# Mutating a nanobody against a Flavobacteriales transposase zinc-ribbon domain-containing protein

Target sequence: MIKSDFKSIEEVLKAYPNEQACIEHLEQIRWNGDIKSPFDSSSKVYRCKNNRYRCKNTGKYFNVKTNTIFDNTKLGLQKWFVALYIVDSKQHISSLQLSRDIGITQKSAWLMLQRIRKCFGIESNLSS

Starting nanobody (numbered sequentially, like the target): QVQLQESGGGLVQAGGSLRLSCTYSGQRLLLPGMGWFRQAPGKERETVATIDWRSGSTQYADAVKGRFTISRDNAKDTVYLEMNSLKPEDTAVYYCASIHRISPATPYPNWGQGTQVTVSS

This is the structural model for those sequences.
Amino acid sequence: MIKSDFKSIEEVLKAYPNEQACIEHLEQIRWNGDIKSPFDSSSKVYRCKNNRYRCKNTGKYFNVKTNTIFDNTKLGLQKWFVALYIVDSKQHISSLQLSRDIGITQKSAWLMLQRIRKCFGIESNLSS
Amino acid sequence: QVQLQESGGGLVQAGGSLRLSCTYSGQRLLLPGMGWFRQAPGKERETVATIDWRSGSTQYADAVKGRFTISRDNAKDTVYLEMNSLKPEDTAVYYCASIHRISPATPYPNWGQGTQVTVSS
């Protein structure tokens, strides 16, 4: 049985108190100091303002969320981190219950669950 | 913040056994699994075995099936690789890595320092 290091939603929020903290954790996980362009892994990468990067060879901009389960999300990463904790802590949670737990629409919660389950390797062939 | 510490490598005669250990420290919020990889001199790094934290499902490279076993101890944040019936071609630096499936482009972004396994004939 996989266990989270956190015992509560409050502990998650304390560890990741704002968007920047979440971004920094994702950059550590994704790149661990070796930032790679999702468009050309051999390209030099320029660091830009607001946690953005530019791929030299393609001229395209990206951030730590590009080509991840968080790509183009309108939801704050903190809500995603809480959702990840909840899914890891509970075996079966509906999109309705998640939407209530983190204060988002049921449609957003459904999409979030679909992506998180793929990440954890617990993807159902029939996602609701 | 994610740190991986391998141990248990060494010199062993063909047919012998070794147990590698990898201790993980850091937050596991986005960590669906861990794996063992190896790199022989002049070769590319290759997957040896992986284990999913949530399901306990394991996968093995064909070359090690039936000889190697990956397992975990969640209470100690430790993953093991039991290597039996070792052959000289198993000689390599063995790396532990965390598996983060947030992006298909970088499924193994964090590596340990590696531990040398040498199997003499």
């Amino acid at each position: 049985m996989i266990k989270s290091d956190f015992k509560s939603i409050e502990e998650v929020l304390k560890a990741y108190p704002n968007e920047q903290a979440c971004i920094e954790h994702l950059e550590q996980i994704r790149w661990n100091g070796d930032i790679k362009s999702p468009f050309d892994s051999s390209s030099k990468v320029y660091r830009c303002k607001n946690n953005r990067y530019r791929c030299k060879n393609t001229g395209k901009y990206f951030n730590v969320k590009t080509n991840t389960i968080f790509d183009n999300t309108k939801l704050g990463l903190q809500k995603w981190f809480v959702a990840l904790y909840i899914v890891d802590s509970k075996q079966h949670i509906s999109s309705l219950q998640l939407s209530r737990d983190i204060g988002i629409t049921q449609k957003s919660a459904w999409l979030m669950l679909q992506r998180i389950r793929k990440c954890f390797g617990i993807e159902s062939n029939l996602s609701s | 913040q994610v740190q991986l510490q391998e141990s248990g490598g060494g010199l062993v005669q063909a047919g012998g056994s070794l147990r590698l250990s990898c201790t993980y420290s850091g937050q596991r919020l986005l960590l669906p699994g861990m794996g063992w990889f190896r790199q022989a001199p002049g070769k590319e790094r290759e997957t040896v075995a992986t284990i999913d934290w949530r399901s306990g499902s394991t996968q093995y490279a064909d070359a090690v099936k039936g000889r190697f076993t990956i397992s975990r101890d969640n209470a100690k944040d430790t993953v093991y690789l039991e290597m039996n019936s070792l052959k000289p071609e198993d000689t390599a630096v063995y790396y532990c890595a965390s598996i983060h499936r947030i992006s298909p482009a970088t499924p193994y972004p964090n590596w340990g320092q590696g531990t040398q396994v040498t199997v003499s004939s």

The structures and binding effects described here are computed, so they are plausible estimates rather than measurements.

## 1. Arg28Thr, Pro32Leu and Trp53Arg

These mutations together improve predicted binding. In CDR1, Thr28 gives up arginine's salt bridge to target Asp5 but packs against that residue and hydrogen-bonds to its backbone. Position 32 trades target Phe120 for Cys119. In CDR2, Arg53 keeps tryptophan's contact with target Ile2 and adds a salt bridge to Asp88, plausibly because arginine offers both a greasy stem and a charged tip. This variant becomes the parent sequence.

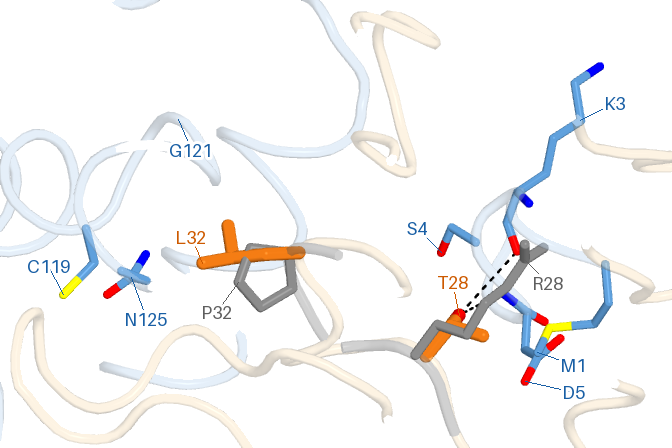
Arg28Thr and Pro32Leu near target Asp5 and Cys119, with old side chains gray, new ones orange and target residues blue. The close-ups each come from a single predicted structure, whose polar contacts are dashed; the text follows the consensus of the predictions, so the two can differ.

## 2. Asp52Val, Arg53Asn, Arg101Leu and Ile102Leu

Predicted affinity falls sharply. The variant has no reliable placement on the target, so only the parent's contacts can guide us. Asn53 lacks the charge that paired with target Asp88. The other mutations replace residues that lay against target Ile122 (Asp52), Leu84 and Cys119 (Arg101), and Ile29, Arg30 and Thr68 (Ile102). Any of them could contribute, and none is kept.

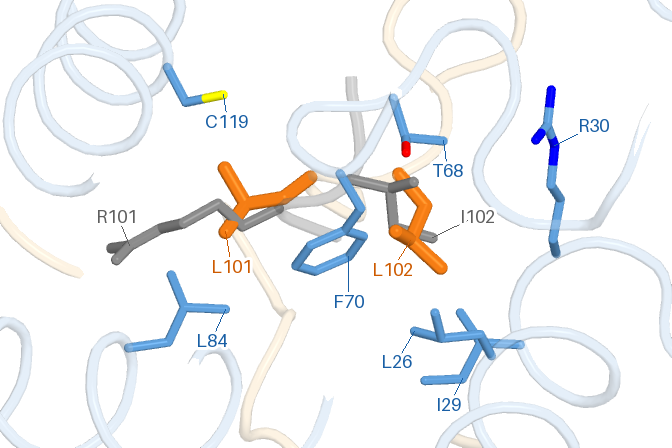
Ile102Leu and Arg101Leu in CDR3, with target Ile29, Arg30, Thr68, Leu84 and Cys119.

## 3. Leu32Tyr, Arg53Ile, Ile102Lys and Pro109Thr

This set is computed to be strongly unfavorable, and its binding geometry is too uncertain to read. Ile53 cannot form the salt bridge to target Asp88, while Lys102 would bring a positive charge to a largely nonpolar site beside target Arg30. Both are plausible liabilities, though they cannot be separated from the mutations at Leu32, which touched target Cys119, and Pro109, which had no stable partner. The parent sequence stands.

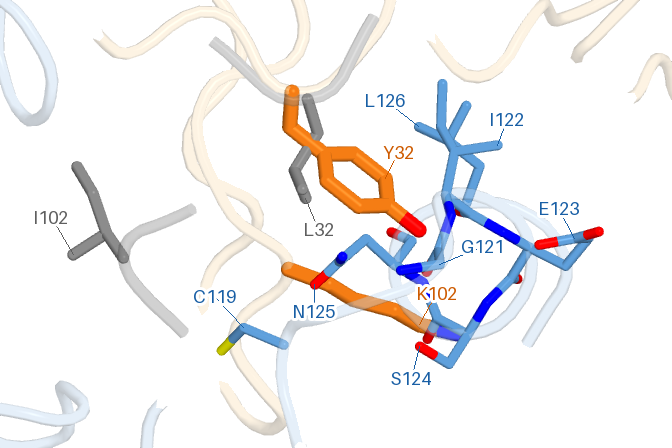
Ile102Lys and Leu32Tyr laid onto the parent's pose, with target Cys119 and the Gly121 to Leu126 stretch.

## 4. Leu32Tyr and Ile102Leu

Predicted binding is greatly improved, and the pair is carried forward. Tyr32 packs against target Phe120 instead of Cys119, pairing aromatic side chains. Leu102 preserves isoleucine's contacts with target Ile29, Arg30 and Thr68, along with the main-chain hydrogen bond to Ile69.

The nanobody also shifts, bringing its Tyr24, Arg54 and Tyr108 against target Ile2, Ile122 and Ile29, respectively, so the gain may lie partly in the overall fit. Each mutation has already appeared in a much poorer variant, a reminder that a group's outcome says little about any one member.

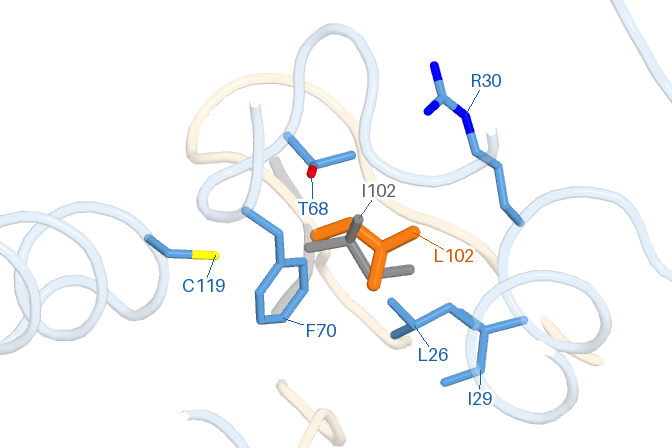
Ile102Leu among target Leu26, Ile29, Arg30, Thr68 and Phe70.

## 5. Asp52Arg and Ala105Tyr

Predicted binding is essentially unchanged. Neither original residue had a stable partner, whereas Arg52 hydrogen-bonds to the backbone of target Phe120 and Tyr105 to target Lys118. New hydrogen bonds may simply repay the cost of displacing water and ordering long side chains. The parent sequence is retained.

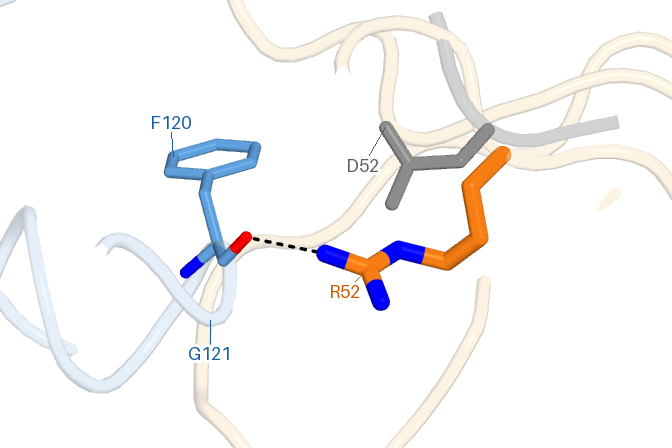
Asp52Arg beside target Phe120 and Gly121.

## 6. Thr28Ser, Tyr32Arg, Ser103Gln and Pro104Val

The combination is expected to hurt. Ser28 gains a hydrogen bond to target His25, and Arg32 adds a salt bridge to Asp88 while staying against Phe120. Gln103 only grazes the target, as serine did. However, Val104 keeps only Lys118 of proline's partners, losing target Cys119, and binder Tyr108 leaves target Ile29. The lost packing may outweigh the polar gains, and the variant is dropped.

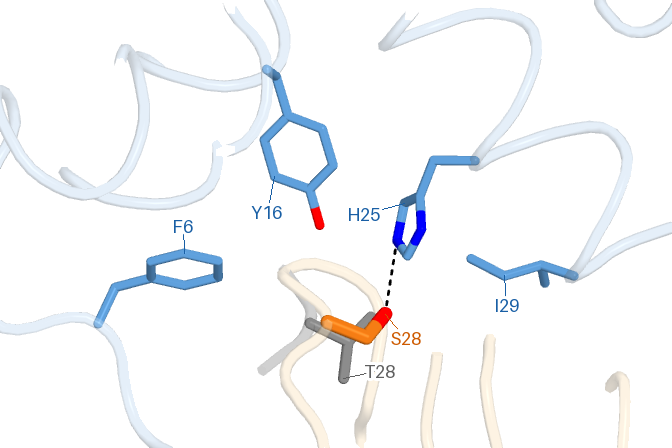
Thr28Ser with target Phe6, Tyr16, His25 and Ile29.

## 7. Thr28Met, Leu30Ile, Leu31Thr and Tyr108Trp

Here predicted affinity drops steeply. The nanobody shifts, and Met28 makes a main-chain hydrogen bond to target Ser4, while Thr31 loses leucine's faint contact with Phe120. Ile30 keeps target Leu84 but loses Ile29 and Phe120, and Trp108 also leaves Ile29, resting on Arg30 and Thr68. Isoleucine and tryptophan are both hydrophobic, which suggests that shape matters around target Ile29 as well. Nothing is carried forward.

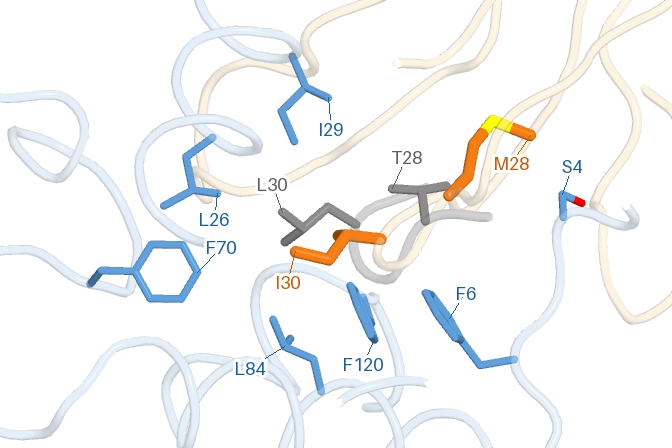
Leu30Ile and Thr28Met, with target Ser4, Ile29, Leu84 and Phe120.

## 8. Thr28Asn, Leu31Asp, Tyr32Trp and Leu102Thr

Predicted binding is reduced. Asn28 rests on target His25, Asp31 remains peripheral, and Trp32 preserves the contact with target Phe120. The clearest loss is at Thr102, which keeps target Thr68 and the main-chain bond to Ile69 but no longer reaches Ile29 or Arg30. Threonine is probably too short and polar for this site, although the other mutations may share the blame. The parent sequence stays.

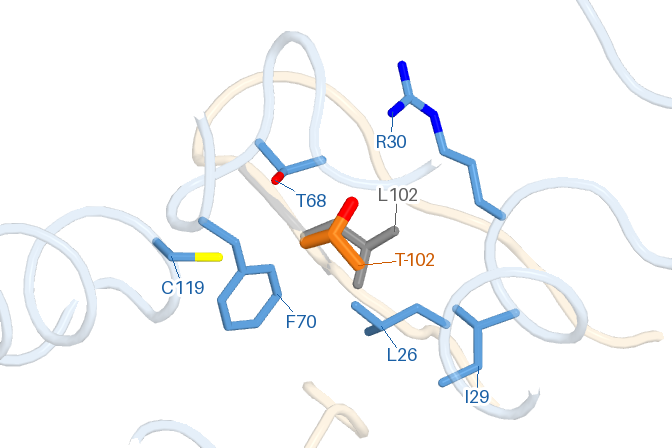
Leu102Thr with target Ile29, Arg30, Thr68 and Phe70.

## 9. Asp52Arg, His100Leu and Ala105Tyr

This variant is computed to be highly unfavorable and is discarded. It differs from the neutral variant 5 only by His100Leu, which isolates that mutation as the cause in this background. His100 lay against target Ile29, whereas Leu100 meets Phe120 in a shifted complex.

Arg52 now pairs with target Asp88 and bonds to the Val87 and Lys90 backbones, but Tyr105 finds no partner, and binder Gln27 and Leu29 lose target Phe6 and Leu84, respectively. Histidine may help hold the nanobody in register.

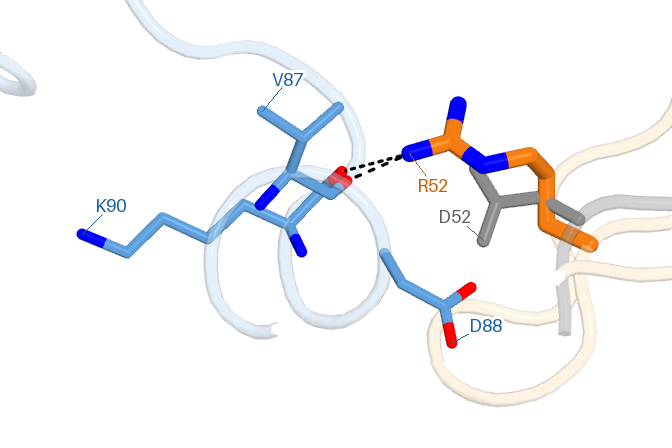
Asp52Arg near target Val87, Asp88 and Lys90, with the old binder laid onto the new pose.

## 10. Asp52Arg, Arg54Asn, Ala105Tyr and Pro109Tyr

Predicted affinity rises, making this the new parent sequence. Arg52 and Tyr105 bond to the target's Phe120 backbone and Lys118, as in variant 5, so the difference comes with Arg54Asn, Pro109Tyr or both.

The contacts do not readily explain it. Asn54 gives up the salt bridge to target Asp88 and most of the contact with Ile122, and Tyr109, like proline, has no stable partner. Neighboring Tyr108 does gain a hydrogen bond to target Arg30, and removing Arg54 might ease charge crowding beside Arg52 and Arg53.

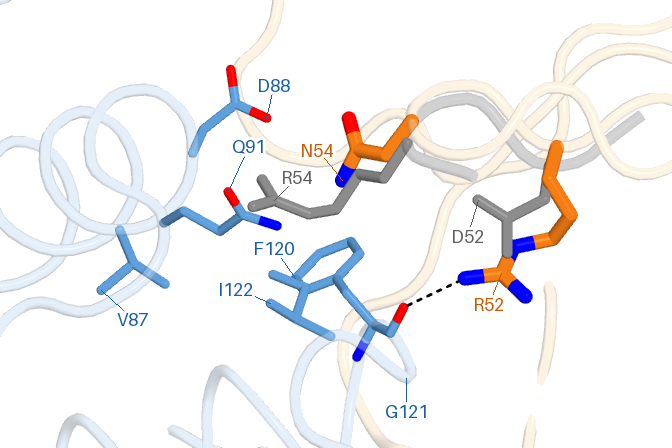
Arg54Asn and Asp52Arg, with target Asp88, Phe120 and Ile122.

## 11. Leu31Tyr and Arg53Val

The pair is expected to hurt considerably and is not kept. Tyr31 merely brushes target Phe120, much as leucine did. Arg53 had packed against target Ile2 and formed salt bridges with Asp5 and Asp88, all of which the short, uncharged valine loses. Binder Gly26 and Gln27 also let go of target Ser4. Losing the arginine is the likelier cause, consistent with variants 2 and 3.

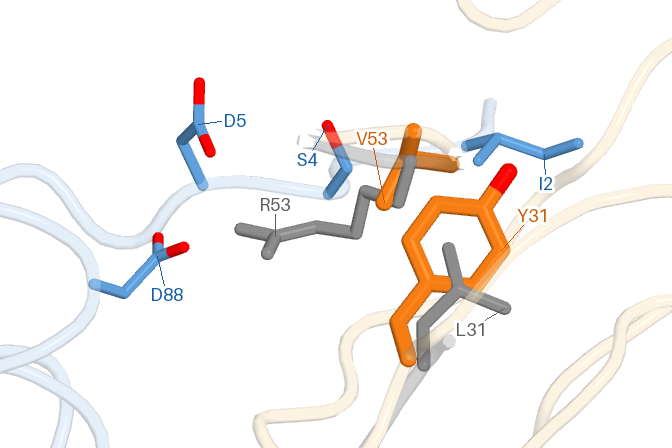
Arg53Val and Leu31Tyr, with target Ile2, Ser4, Asp5 and Asp88.

## 12. Thr28Arg, His100Phe and Ser103Asn

These mutations lower predicted affinity. Phe100 keeps histidine's contact with target Ile29, and Asn103 gains a hydrogen bond to the Asn67 backbone. Arg28, however, trades threonine's hydrogen bond with target His25 for packing on Ile2 and Ser4, while binder Tyr24 and Gly26 lose their hold on those same residues. The long side chain may be displacing useful contacts. The parent sequence is unchanged.

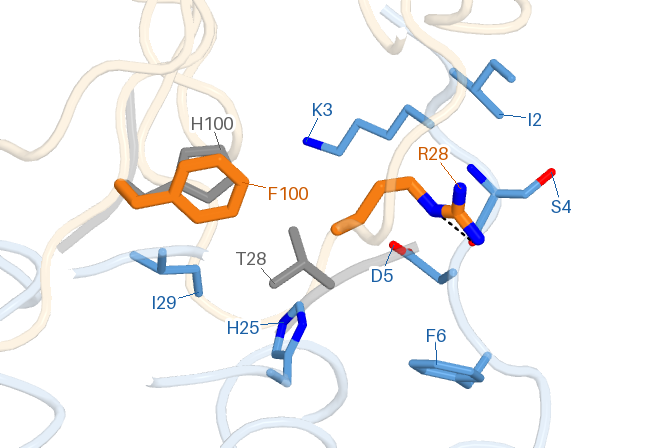
Thr28Arg and His100Phe, with target Ile2, Ser4, His25 and Ile29.

## 13. Thr28Arg, Arg53Trp, Asn54Arg and Ser55Asp

Predicted binding is reduced, so the variant is set aside. Arg28 leaves target His25 for Ile2 and a salt bridge with Asp5. Arg54 pairs with target Asp88 and contacts Val87 and Ile122, while Asp55, like serine, has no stable partner. Trp53 loses arginine's salt bridges and only skims target Ile2, and binder Gly26 and Gln27 release Ser4. Reaching the same aspartates from other positions apparently does not make up for these losses.

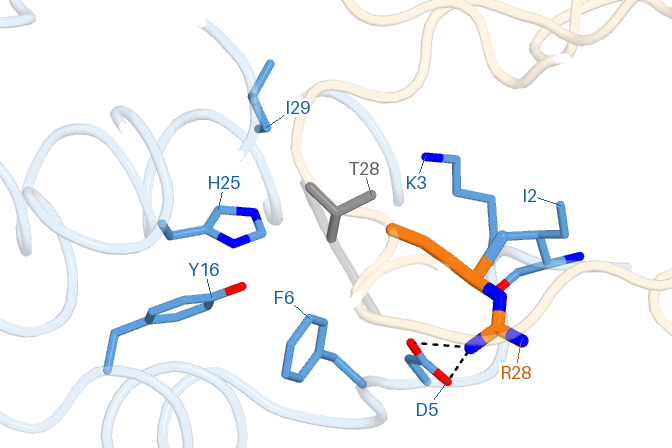
Thr28Arg with target Ile2, Asp5 and His25.

## 14. Leu29Phe, Leu30Ile and Tyr108Asn

Predicted affinity falls a long way, and the parent sequence stands. Phe29 retains target Phe6, Phe81 and Leu84 but exchanges Val12 and Tyr85 for Tyr16. Ile30 moves from target Ile29 to Leu84. Asn108 hydrogen-bonds to the target's Arg30 backbone but loses tyrosine's packing on Ile29 and Arg30, and the CDR1 bonds to Ser4 also go. As in variant 7, uncovering target Ile29 is a plausible cost.

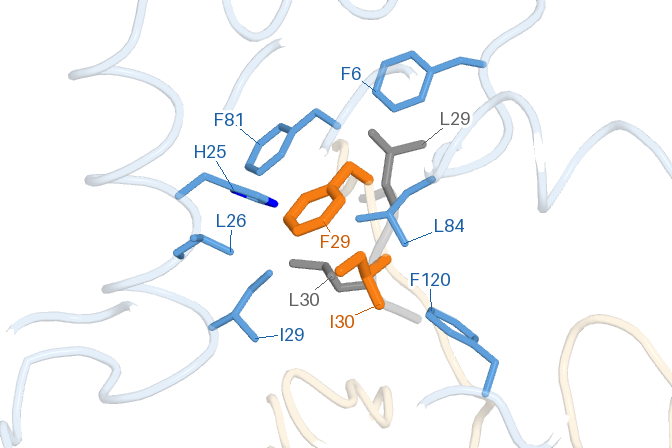
Leu29Phe and Leu30Ile, with target Phe6, Ile29, Phe81 and Leu84.

## 15. Thr28Asn and Tyr32Val

The pair is computed to be unfavorable and is not adopted. In a shifted complex, Asn28 leaves target His25 and hydrogen-bonds to Lys3 and Asp5, while Val32 stays on Phe120 and adds Leu126. Binder Gly26 and Gln27 again lose target Ser4. Either mutation could be responsible, perhaps by disturbing how CDR1 sits.

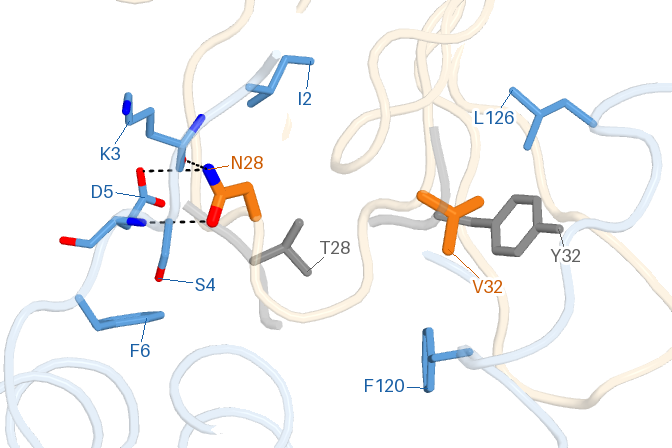
Thr28Asn and Tyr32Val, with target Lys3, Ser4, Asp5, Phe120 and Leu126.

## The resulting design

Variant 10 is the best of the run, with a confidently modelled interface and much better predicted binding than the start. It carries Arg28Thr, Pro32Tyr, Asp52Arg, Trp53Arg, Arg54Asn, Ile102Leu, Ala105Tyr and Pro109Tyr.

Final sequence: QVQLQESGGGLVQAGGSLRLSCTYSGQTLLLYGMGWFRQAPGKERETVATIRRNSGSTQYADAVKGRFTISRDNAKDTVYLEMNSLKPEDTAVYYCASIHRLSPYTPYYNWGQGTQVTVSS

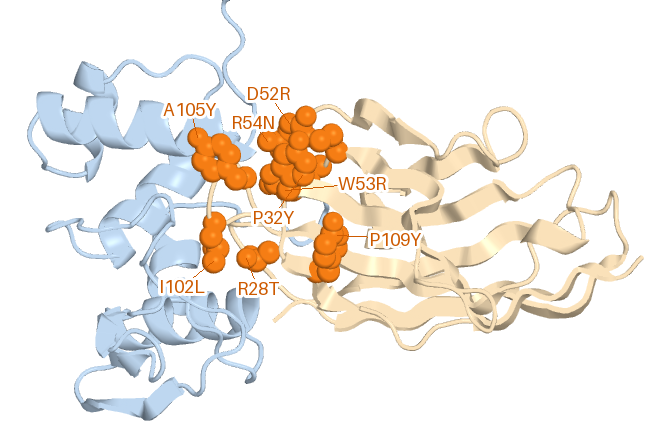
The whole final complex, with the target pale blue, the binder pale orange and side chains that differ from the start as orange spheres.

## What this target wants from a binder

The predictions favor close nonpolar packing on the target's helices. Binder Leu29 sits among target Phe6, Val12, Phe81, Leu84 and Tyr85. Binder Leu30, His100, Leu102 and Tyr108 cover target Ile29, with Leu102 also bonding main chain to main chain with Ile69. An aromatic Tyr32 suits target Phe120, and Pro104 rests on target Lys118 and Cys119.

On the polar side, they favor a long, positive Arg53 that reaches target Asp5 and Asp88, and a compact Thr28 that leaves binder Gly26 and Gln27 bonded to target Ser4. Framework Tyr24, Asn74 and Asp77 also hold the target's N-terminus.

The modelled outcomes argue against leucine at binder position 100 and, less directly because those mutations came in groups, against removing Arg53, putting polar residues at 102, or reshaping positions 29, 30 and 108. Extra hydrogen bonds and salt bridges are not expected to help when they come at the expense of this packing.